The target is a yippee-like protein from Pentapetalae, a large group of flowering plants. Its binding site is built mostly from strands and loops, with some helical residues contributing, and mixes methionines and aromatic rings with polar and charged side chains.

Target sequence: MGSVVNLEGKIYSCKHCRTHLALSEDIISKSFHTVNGKAYLFNKVVNISVGVHEEKMMMTGMYTVADIFCVGCGSIVGWRYETAHEKAQKYKEGKSVLQRIKISGPDGSNYGSDADDA

The binder is a 94-residue minibinder, and it starts from this sequence: EKVELNPEHKELYNYILYYGFDVDLDELRKNAEKFYKMLEKNMRKLAQQFKRKSKKFRGKSKKELNKILKKVKKASFKKVEKEYKEDEKEKALQ

The two are predicted to dock like this:
């Protein structure tokens, strides 16, 4: 595991261990809705480790994705799109989804409990 | 609650939404017609996956599956619309 990267600016952090994960300026979409609730698509995420690549059929198309984990605590925080089969979805390749319930915003906002099973 | 699903239809609905729900509502904002056509196409693919995995659905004809999927599609689009309304409210508060 390499050195933890420290970001400057408007930082999204791991809710559990506060490791820096992403900057507000790198948000592509705040309007992702997933099985685990609301999420943000980021152009760049740091301080994560990438899990196994897996093909997955979703409502928006077929992808290869990998779960991503916070390097500070090992918590799963979202996934990264490795490939997208649909041309219209290729903008997601190399981009990462962070689940809102797994992160804290730059203003200290929390987005609910990880234990929410509603 | 306009859309009613019997237990069998709910199985397909839950599979589609639980397994495959990953919508970006900004795509809906850009081009709603294209967005919903994409969802409908991929819901048909997800329904075929479910048919192969489910003993109850494995014997259904394509016609029977499409009838069920029509109702499941209506329910799914209702959920997307609800999520969109909530997203619009959140954006307005920002």
């Amino acid at each position: 595991m390499g050195s933890v990267v420290n970001l400057e600016g408007k930082i999204y952090s791991c809710k559990h261990c506060r490791t820096h994960l992403a900057l507000s300026e790198d948000i592509i979409s705040k309007s992702f809705h997933t099985v685990n609730g609301k999420a943000y698509l980021f152009n760049k995420v740091v301080n994560i480790s990438v899990g196994v690549h897996e093909e997955k059929m979703m409502m928006t198309g077929m992808y290869t994705v990998a779960d991503i984990f916070c390097v500070g605590c090992g918590s799963i925080v979202g996934w990264r799109y490795e490939t997208a089969h649909e041309k219209a979805q290729k903008y997601k390749e190399g981009k990462s989804v962070l689940q809102r319930i797994k992160i804290s915003g730059p203003d200290g906002s929390n987005y609910g409990s990880d234990a929410d099973d509603a | 609650e306009k859309v009613e699903l019997n237990p069998e239809h709910k199985e397909l609905y839950n599979y589609i939404l639980y397994y495959g729900f990953d919508v970006d509502l900004d795509e809906l904002r850009k081009n709603a017609e294209k967005f919903y056509k994409m969802l409908e196409k991929n819901m048909r693919k997800l329904a075929q996956q479910f048919k192969r995995k489910s003993k109850k659905f494995r014997g259904k004809s394509k016609k029977e599956l499409n009838k069920i999927l029509k109702k499941v599609k209506k329910a799914s689009f209702k959920k997307v619309e609800k999520e969109y309304k909530e997203d619009e409210k959140e954006k307005a508060l920002q």

All the structures here are computed, and every verdict on binding is a prediction drawn from them, with nothing measured. Mutations always refer to the binder, and each mutant is made from the running best and compared with it.

Per the model, Leu17Trp probably lowers affinity for the target. Leu17, in the binder's first helix, only grazes target Val35, whereas the tryptophan rests against target Met59. The contacts do not explain why this costs anything, and the starting design remains the running best.

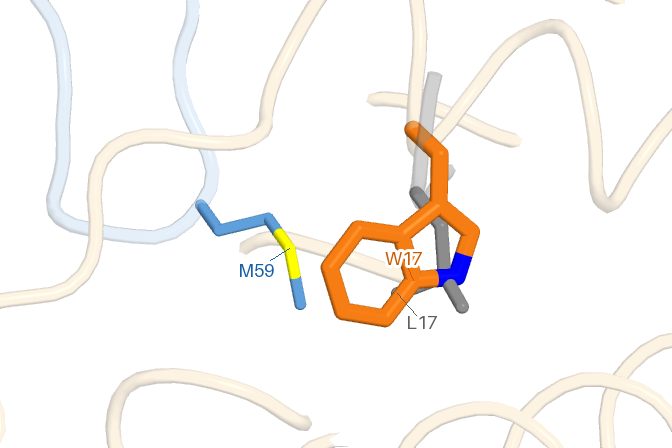
Leu17Trp beside target Met59, with the old side chain in gray, the new one in orange and target residues in blue. These views use one predicted model apiece and draw its polar contacts as dashes; the discussion ignores those that don't recur across predictions.

On this prediction, Asp22Glu would make binding stronger. Asp22, on the binder's short strand, lies against target Met58 and hydrogen-bonds to Thr60. Glutamate gives up the bond to Thr60's backbone but keeps the one to its side chain, and adds contact with target Phe32, a hydrogen bond to Tyr81 and a salt bridge to Lys92. One extra carbon seems to bring the acid within reach of these partners. The mutation is carried forward.

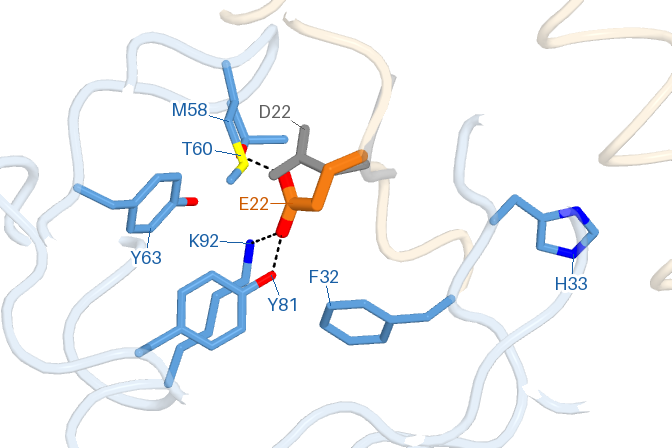
Asp22Glu among target Phe32, Met58, Thr60, Tyr81 and Lys92.

Given Phe21Met, Lys45Arg and Glu83Leu, the variant is expected to surpass the running best. In the loop before the strand, Met21 keeps phenylalanine's contacts with target His33, Thr34 and Met59 and also reaches Val35. In the third helix, Arg45 stays against target Met57 and gains a salt bridge to Glu86. In the fourth, Leu83 still touches target His33 but cannot hydrogen-bond to it. The credit cannot be divided, and all three are kept.

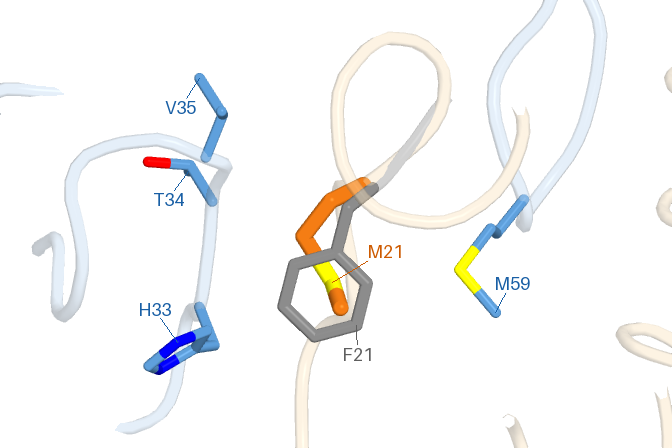
Phe21Met with target His33, Thr34, Val35 and Met59.

With Tyr18Arg, Glu22Thr and Val80Ile, predicted affinity falls sharply. Arg18 barely reaches target Val35, which the tyrosine rested on, and position 80 only brushes target Met59 either way. The short threonine loses Glu22's bonds to target Thr60, Tyr81 and Lys92, and neighboring Met21 loses most of its packing. Position 22 is the likeliest cause, though it does not change alone.

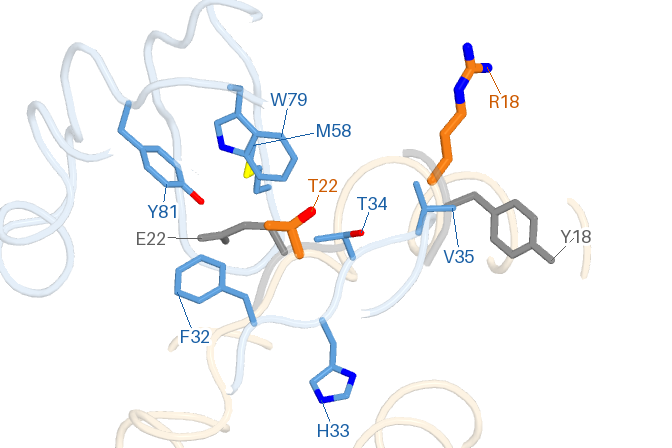
Glu22Thr and Tyr18Arg near target Phe32, Val35, Met58, Trp79 and Tyr81.

Per the model, Glu22Tyr, Val23Asn and Leu25His together probably lower affinity a great deal. No reliable bound arrangement emerges, so the new contacts are unknown. The mutations replace the acid that bonds to target Lys92, along with two hydrophobic residues whose backbones pair with target His33 and Ser31.

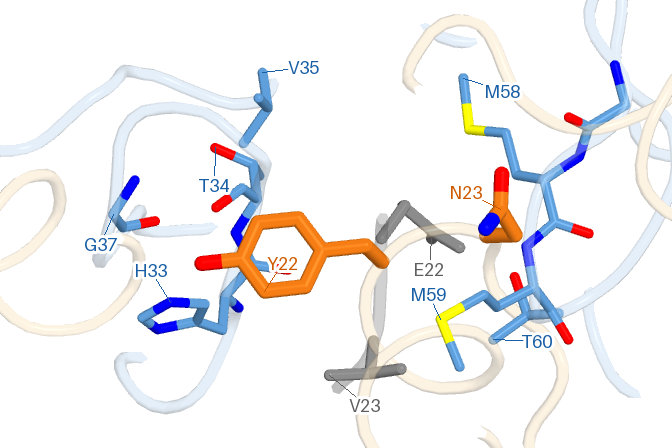
Glu22Tyr and Val23Asn, laid onto the earlier design's pose, near target His33, Met58, Met59 and Thr60.

On this prediction, Lys62Glu would leave binding about the same. Neither side chain at this spot in the fourth helix makes lasting contact with the target, which likely explains why reversing the charge matters so little. The running best keeps its lysine.

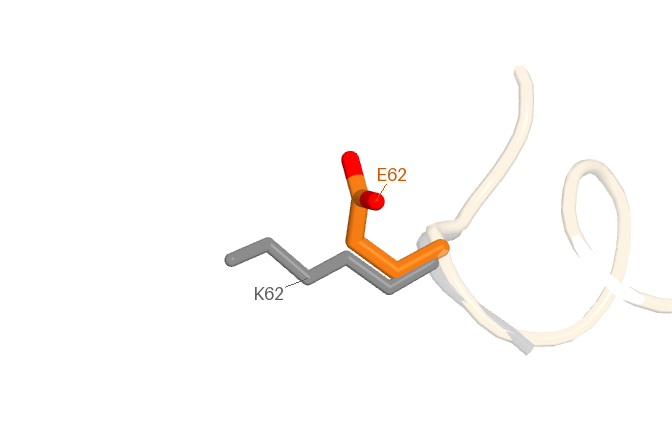
Lys62Glu, with no target residue close enough to be drawn.

Given Asp26Ile, the variant is expected to fall short of the running best. Asp26, in the second helix, hydrogen-bonds to target Ser29 and Ser31. Isoleucine merely leans on Ser29, and binder Leu25 and Asp87 also lose touch with Ser31. The two serines appear to favor a partner that can accept hydrogen bonds.

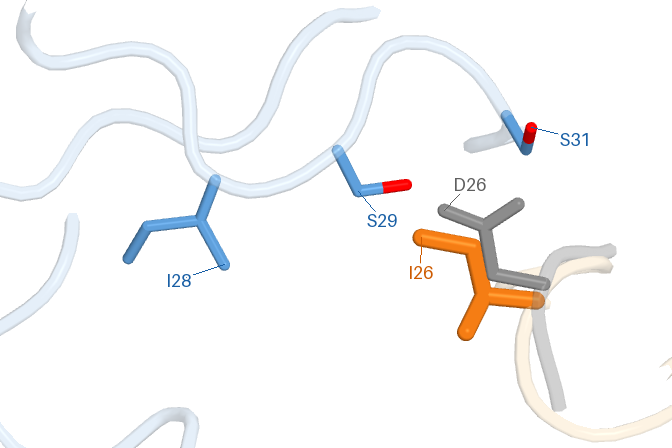
Asp26Ile beside target Ile28, Ser29 and Ser31.

With His9Glu, Tyr19Glu, Gly20His and Val23Phe, predicted affinity rises. Position 9 stays off the interface and position 19 only skims it. At the end of the first helix, His20 keeps glycine's backbone bond to target Met59 and adds a hydrogen bond to the backbone of Met57. On the strand, Phe23 keeps valine's backbone pairing with target His33 and its contact with Met59, and now packs against His33 too. Binder Met21 also gains a backbone bond to target Val35. Positions 20 and 23 are plausible contributors, but neither is tested alone. All four mutations join the running best.

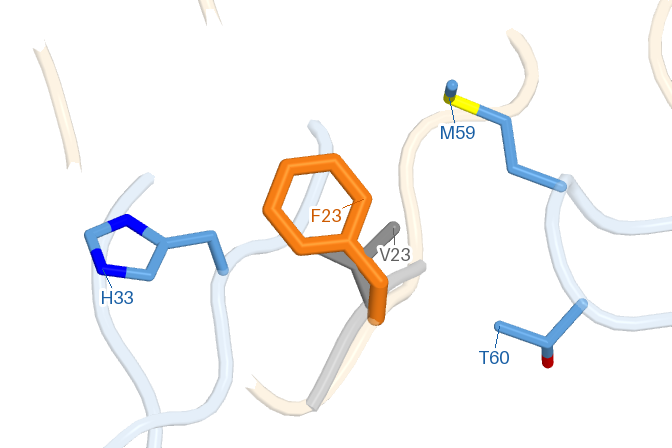
Val23Phe with target His33, Met59 and Thr60.

Per the model, Asp24Val probably lowers affinity steeply. Asp24, on the strand, hydrogen-bonds to target Ser29 and Tyr91 while resting on Phe32. Valine does none of this and hardly meets the target, and binder Glu22 and Asn42 each lose a bond to the backbone of target Thr60. The aspartate may therefore help seat its neighbors as well as make bonds of its own.

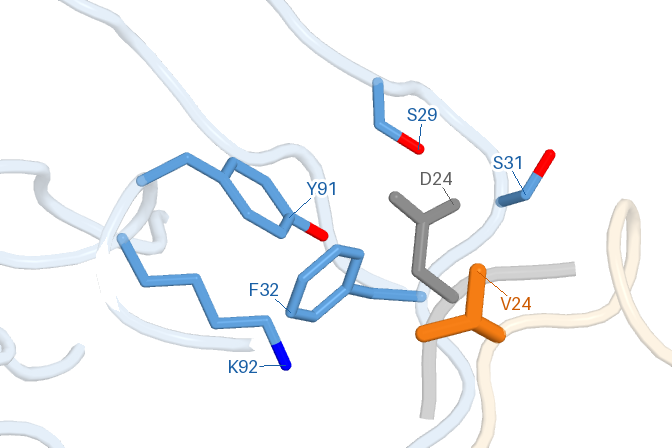
Asp24Val among target Ser29, Ser31, Phe32, Tyr91 and Lys92.

On this prediction, Lys79Leu would make no real difference to binding. This fourth-helix position has no steady partner on the target as either lysine or leucine, so the added hydrophobic surface presumably goes unused. The mutation is not kept.

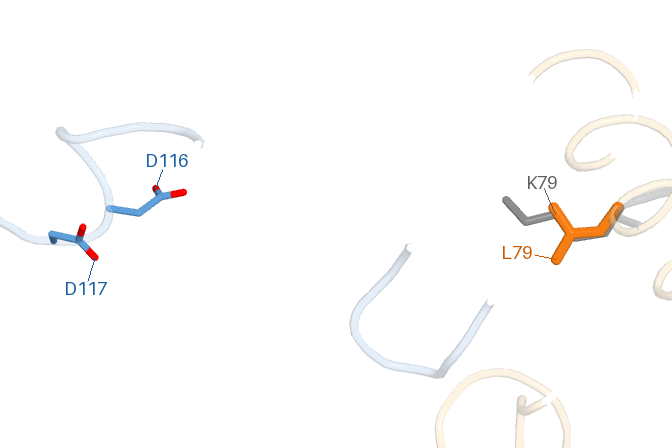
Lys79Leu with target Asp116 and Asp117.

Given Glu22Asn, Arg45Val and Glu90Asp, the variant is expected to fall far short of the running best. Asn22 still hydrogen-bonds to target Thr60 and Tyr81 but has no charge to offer Lys92. Val45 touches target Met57 without bridging to Glu86. In the fourth helix, the shorter Asp90 holds target Lys38 but lets go of Arg100. Each mutation removes a salt bridge, and the losses may well add up.

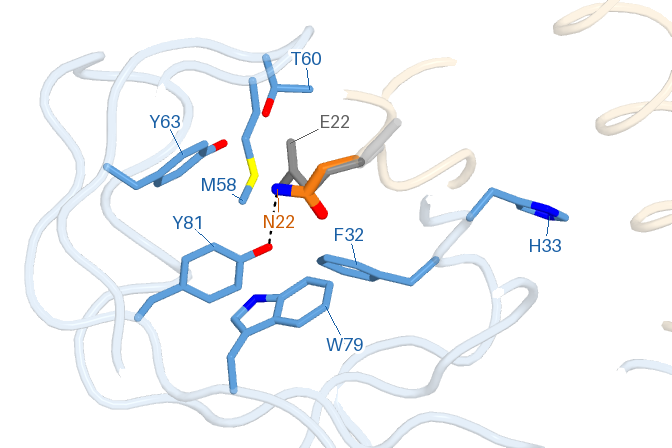
Glu22Asn near target Met58, Thr60, Tyr63 and Tyr81.

With Asn14Phe, His20Phe, Asn42Val and Leu83Met, modeled affinity drops a long way. Position 14 makes no steady contact, and Met83 touches target His33 as leucine did. Phe20 loses histidine's bond to the backbone of target Met57. In the third helix, Val42 still packs against target Met57 and Met59 but loses asparagine's bonds to the backbone of Met59 and Thr60. This suggests that the methionine-rich stretch needs polar partners for its backbone as well as cover for its side chains.

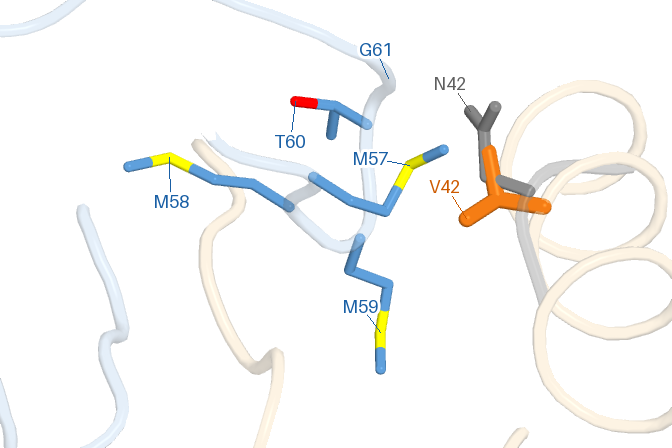
Asn42Val beside target Met57, Met58, Met59 and Thr60.

Per the model, His20Gly, Met21Phe, Glu22Met and Phe23Val probably weaken binding greatly. Three of these restore starting residues, giving up the bond to target Met57 at position 20, the contacts with Val35 at 21 and the packing on His33 and Met59 at 23. Met22 lies against target Met58 and Trp79 but makes none of glutamate's polar bonds. With so much removed at once, no single mutation can be blamed.

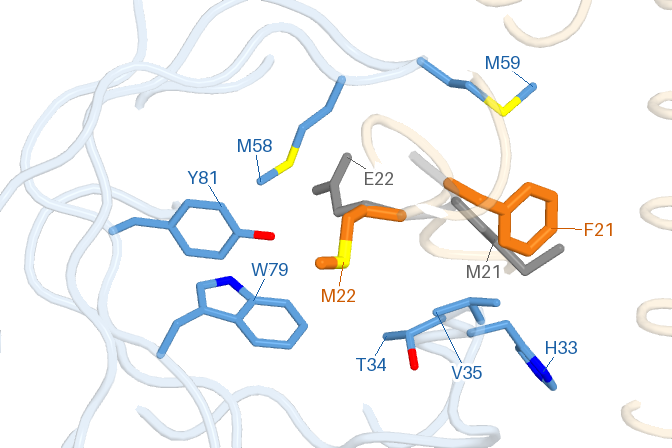
Glu22Met and Met21Phe near target His33, Thr34, Met58, Met59 and Trp79.

On this prediction, Asn14Trp, Met21Leu and Asp24Leu would make binding much weaker. The model cannot place this mutant on the target with confidence. Asn14 had no steady contact to lose, while Met21 and Asp24 both sat within the interface. Losing Asp24's hydrogen bonds would fit the earlier valine result, though the other mutations may contribute.

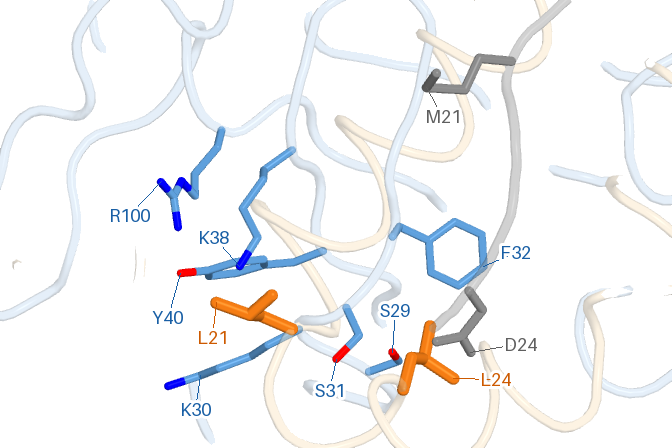
Met21Leu and Asp24Leu, laid onto the earlier design's pose, near target Ser29, Ser31, Phe32 and Lys38.

Given Lys10Phe, Leu17Phe, Leu25Gln and Asn42Phe, the variant is expected to trail the running best by a wide margin. Phe10 stays off the target, Phe17 settles against target Met59, and Gln25 keeps the backbone pairing with target Ser31. Phe42 touches target Met57, Met58 and Met59 but, like valine, forfeits asparagine's bonds to the target backbone. Binder Glu22 also loses part of its hold on target Thr60. Extra hydrophobic contact seems a poor substitute for those bonds.

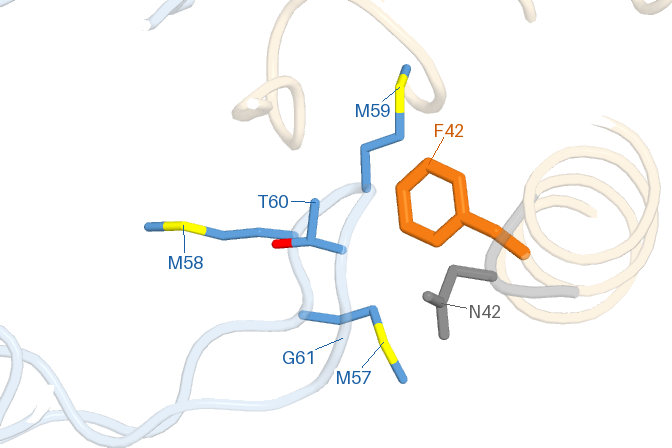
Asn42Phe against target Met57, Met58 and Met59.

With Tyr13Trp, Met21Ile, Leu25Phe and Met38Gln, predicted affinity falls. Position 13 has no lasting contact, and Phe25 does much what leucine did. Ile21 no longer reaches target His33, while Gln38, in the third helix, adds hydrogen bonds to target Gln89 and the backbone of Thr60. Binder Glu22 and Asp26, however, each lose a hydrogen bond. These mixed changes point to no clear cause.

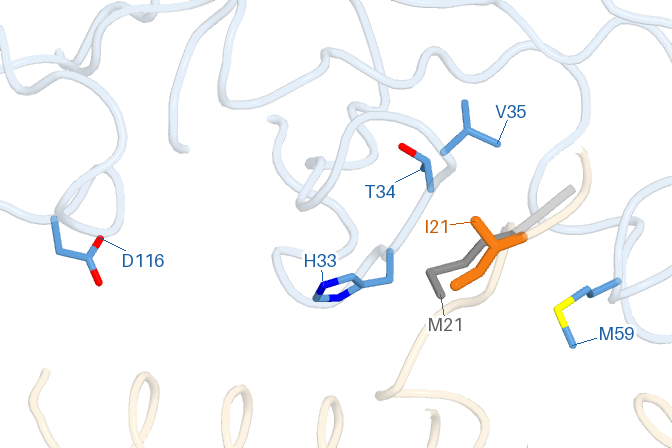
Met21Ile with target His33, Thr34, Val35 and Met59.

Per the model, Glu22Gln, Leu25Met and Glu90Asp probably lower affinity. Glutamine has glutamate's length and keeps the hydrogen bonds to the side chains of target Thr60 and Tyr81, but loses the salt bridge to Lys92 and some packing. Met25 preserves leucine's contacts, and Asp90 again misses target Arg100. The drop is smaller than in the asparagine mutant, hinting that length helps at position 22, although the accompanying mutations differ.

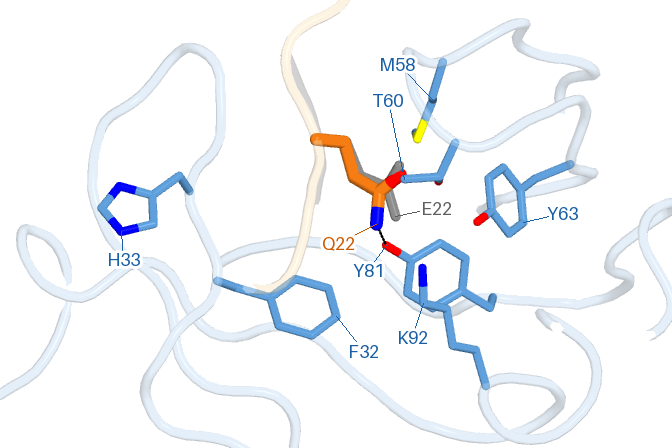
Glu22Gln among target Met58, Thr60, Tyr81 and Lys92.

On this prediction, Glu22Leu would make binding far weaker. Leucine packs against target Thr34, Met58 and Trp79 but cannot bond to Thr60, Tyr81 or Lys92. Next door, binder Met21 loses its hold on target His33 and Thr34 and its backbone bond to Val35. As a lone mutation, this is direct evidence that hydrophobic packing does not replace the acid in the model.

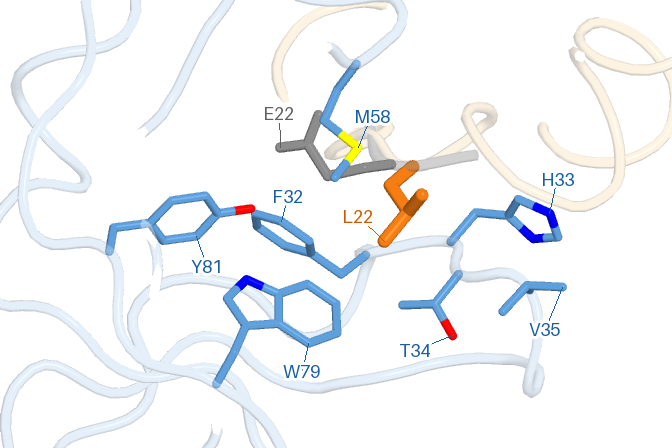
Glu22Leu near target Thr34, Met58, Trp79 and Tyr81.

Given Leu39Phe, the variant is expected to bind less well than the running best. Both side chains pack against target Met59 from the third helix, but with phenylalanine, nearby binder Asn42 loses its contact and hydrogen bond with target Thr60. The larger ring may crowd an already snug spot.

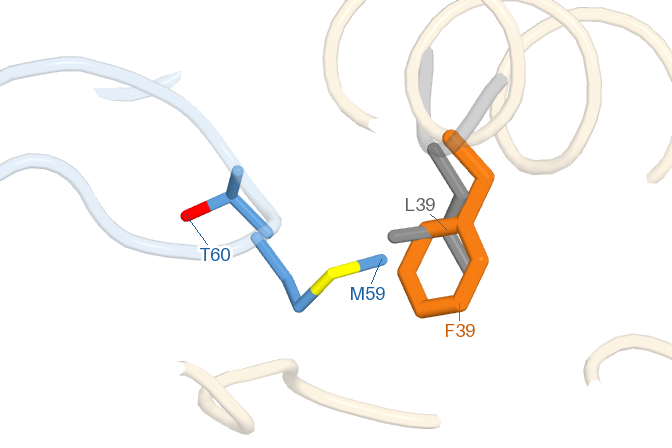
Leu39Phe beside target Met59 and Thr60.

The best design overall carries His9Glu, Tyr19Glu, Gly20His, Phe21Met, Asp22Glu, Val23Phe, Lys45Arg and Glu83Leu. It is predicted to bind far better than the starting design, and its interface is modeled with confidence.

Final sequence: EKVELNPEEKELYNYILYEHMEFDLDELRKNAEKFYKMLEKNMRRLAQQFKRKSKKFRGKSKKELNKILKKVKKASFKKVEKLYKEDEKEKALQ

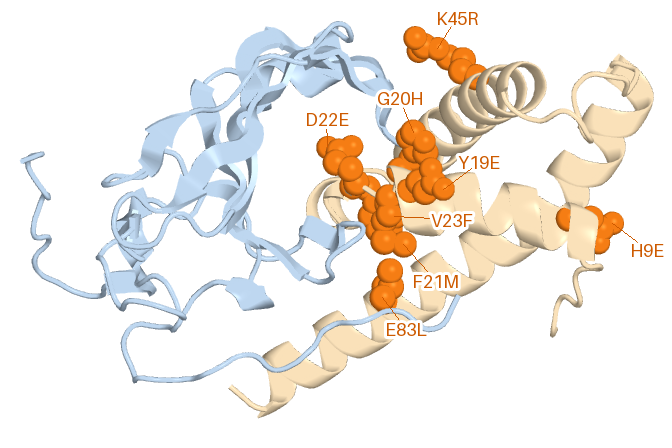
The final complex, with the target in pale blue, the binder in pale orange and the side chains that differ from the start as orange spheres.

The predictions favor a binder whose strand and flanking residues pair with the target backbone at Ser31, His33, Val35 and Met59, with acids placed along that stretch. Binder position 22 does best as glutamate, which has the length and charge to join target Thr60, Tyr81 and Lys92. Aspartate suits position 24, facing target Ser29 and Tyr91, and position 26, facing Ser29 and Ser31. Hydrophobic replacements at all three are predicted to weaken binding.

Around target Met57 and Met59, the favored design combines hydrophobic packing from binder Ile16, Met21, Phe23, Leu39, Met43 and Leu46 with hydrogen bonds from His20 and Asn42 to the target backbone. At the edges, long charged side chains link binder Arg45 to target Glu86 and binder Glu90 to target Lys38 and Arg100. Support for His20, Met21, Phe23, Asn42, Arg45 and Glu90 comes only from combined mutations, so it is less certain. The predictions argue against bulkier rings at binder positions 17 and 39, and show little to gain from the changes tried away from the interface at 62 and 79. Above all, they favor keeping the polar bonds in this site over trading them for more hydrophobic surface.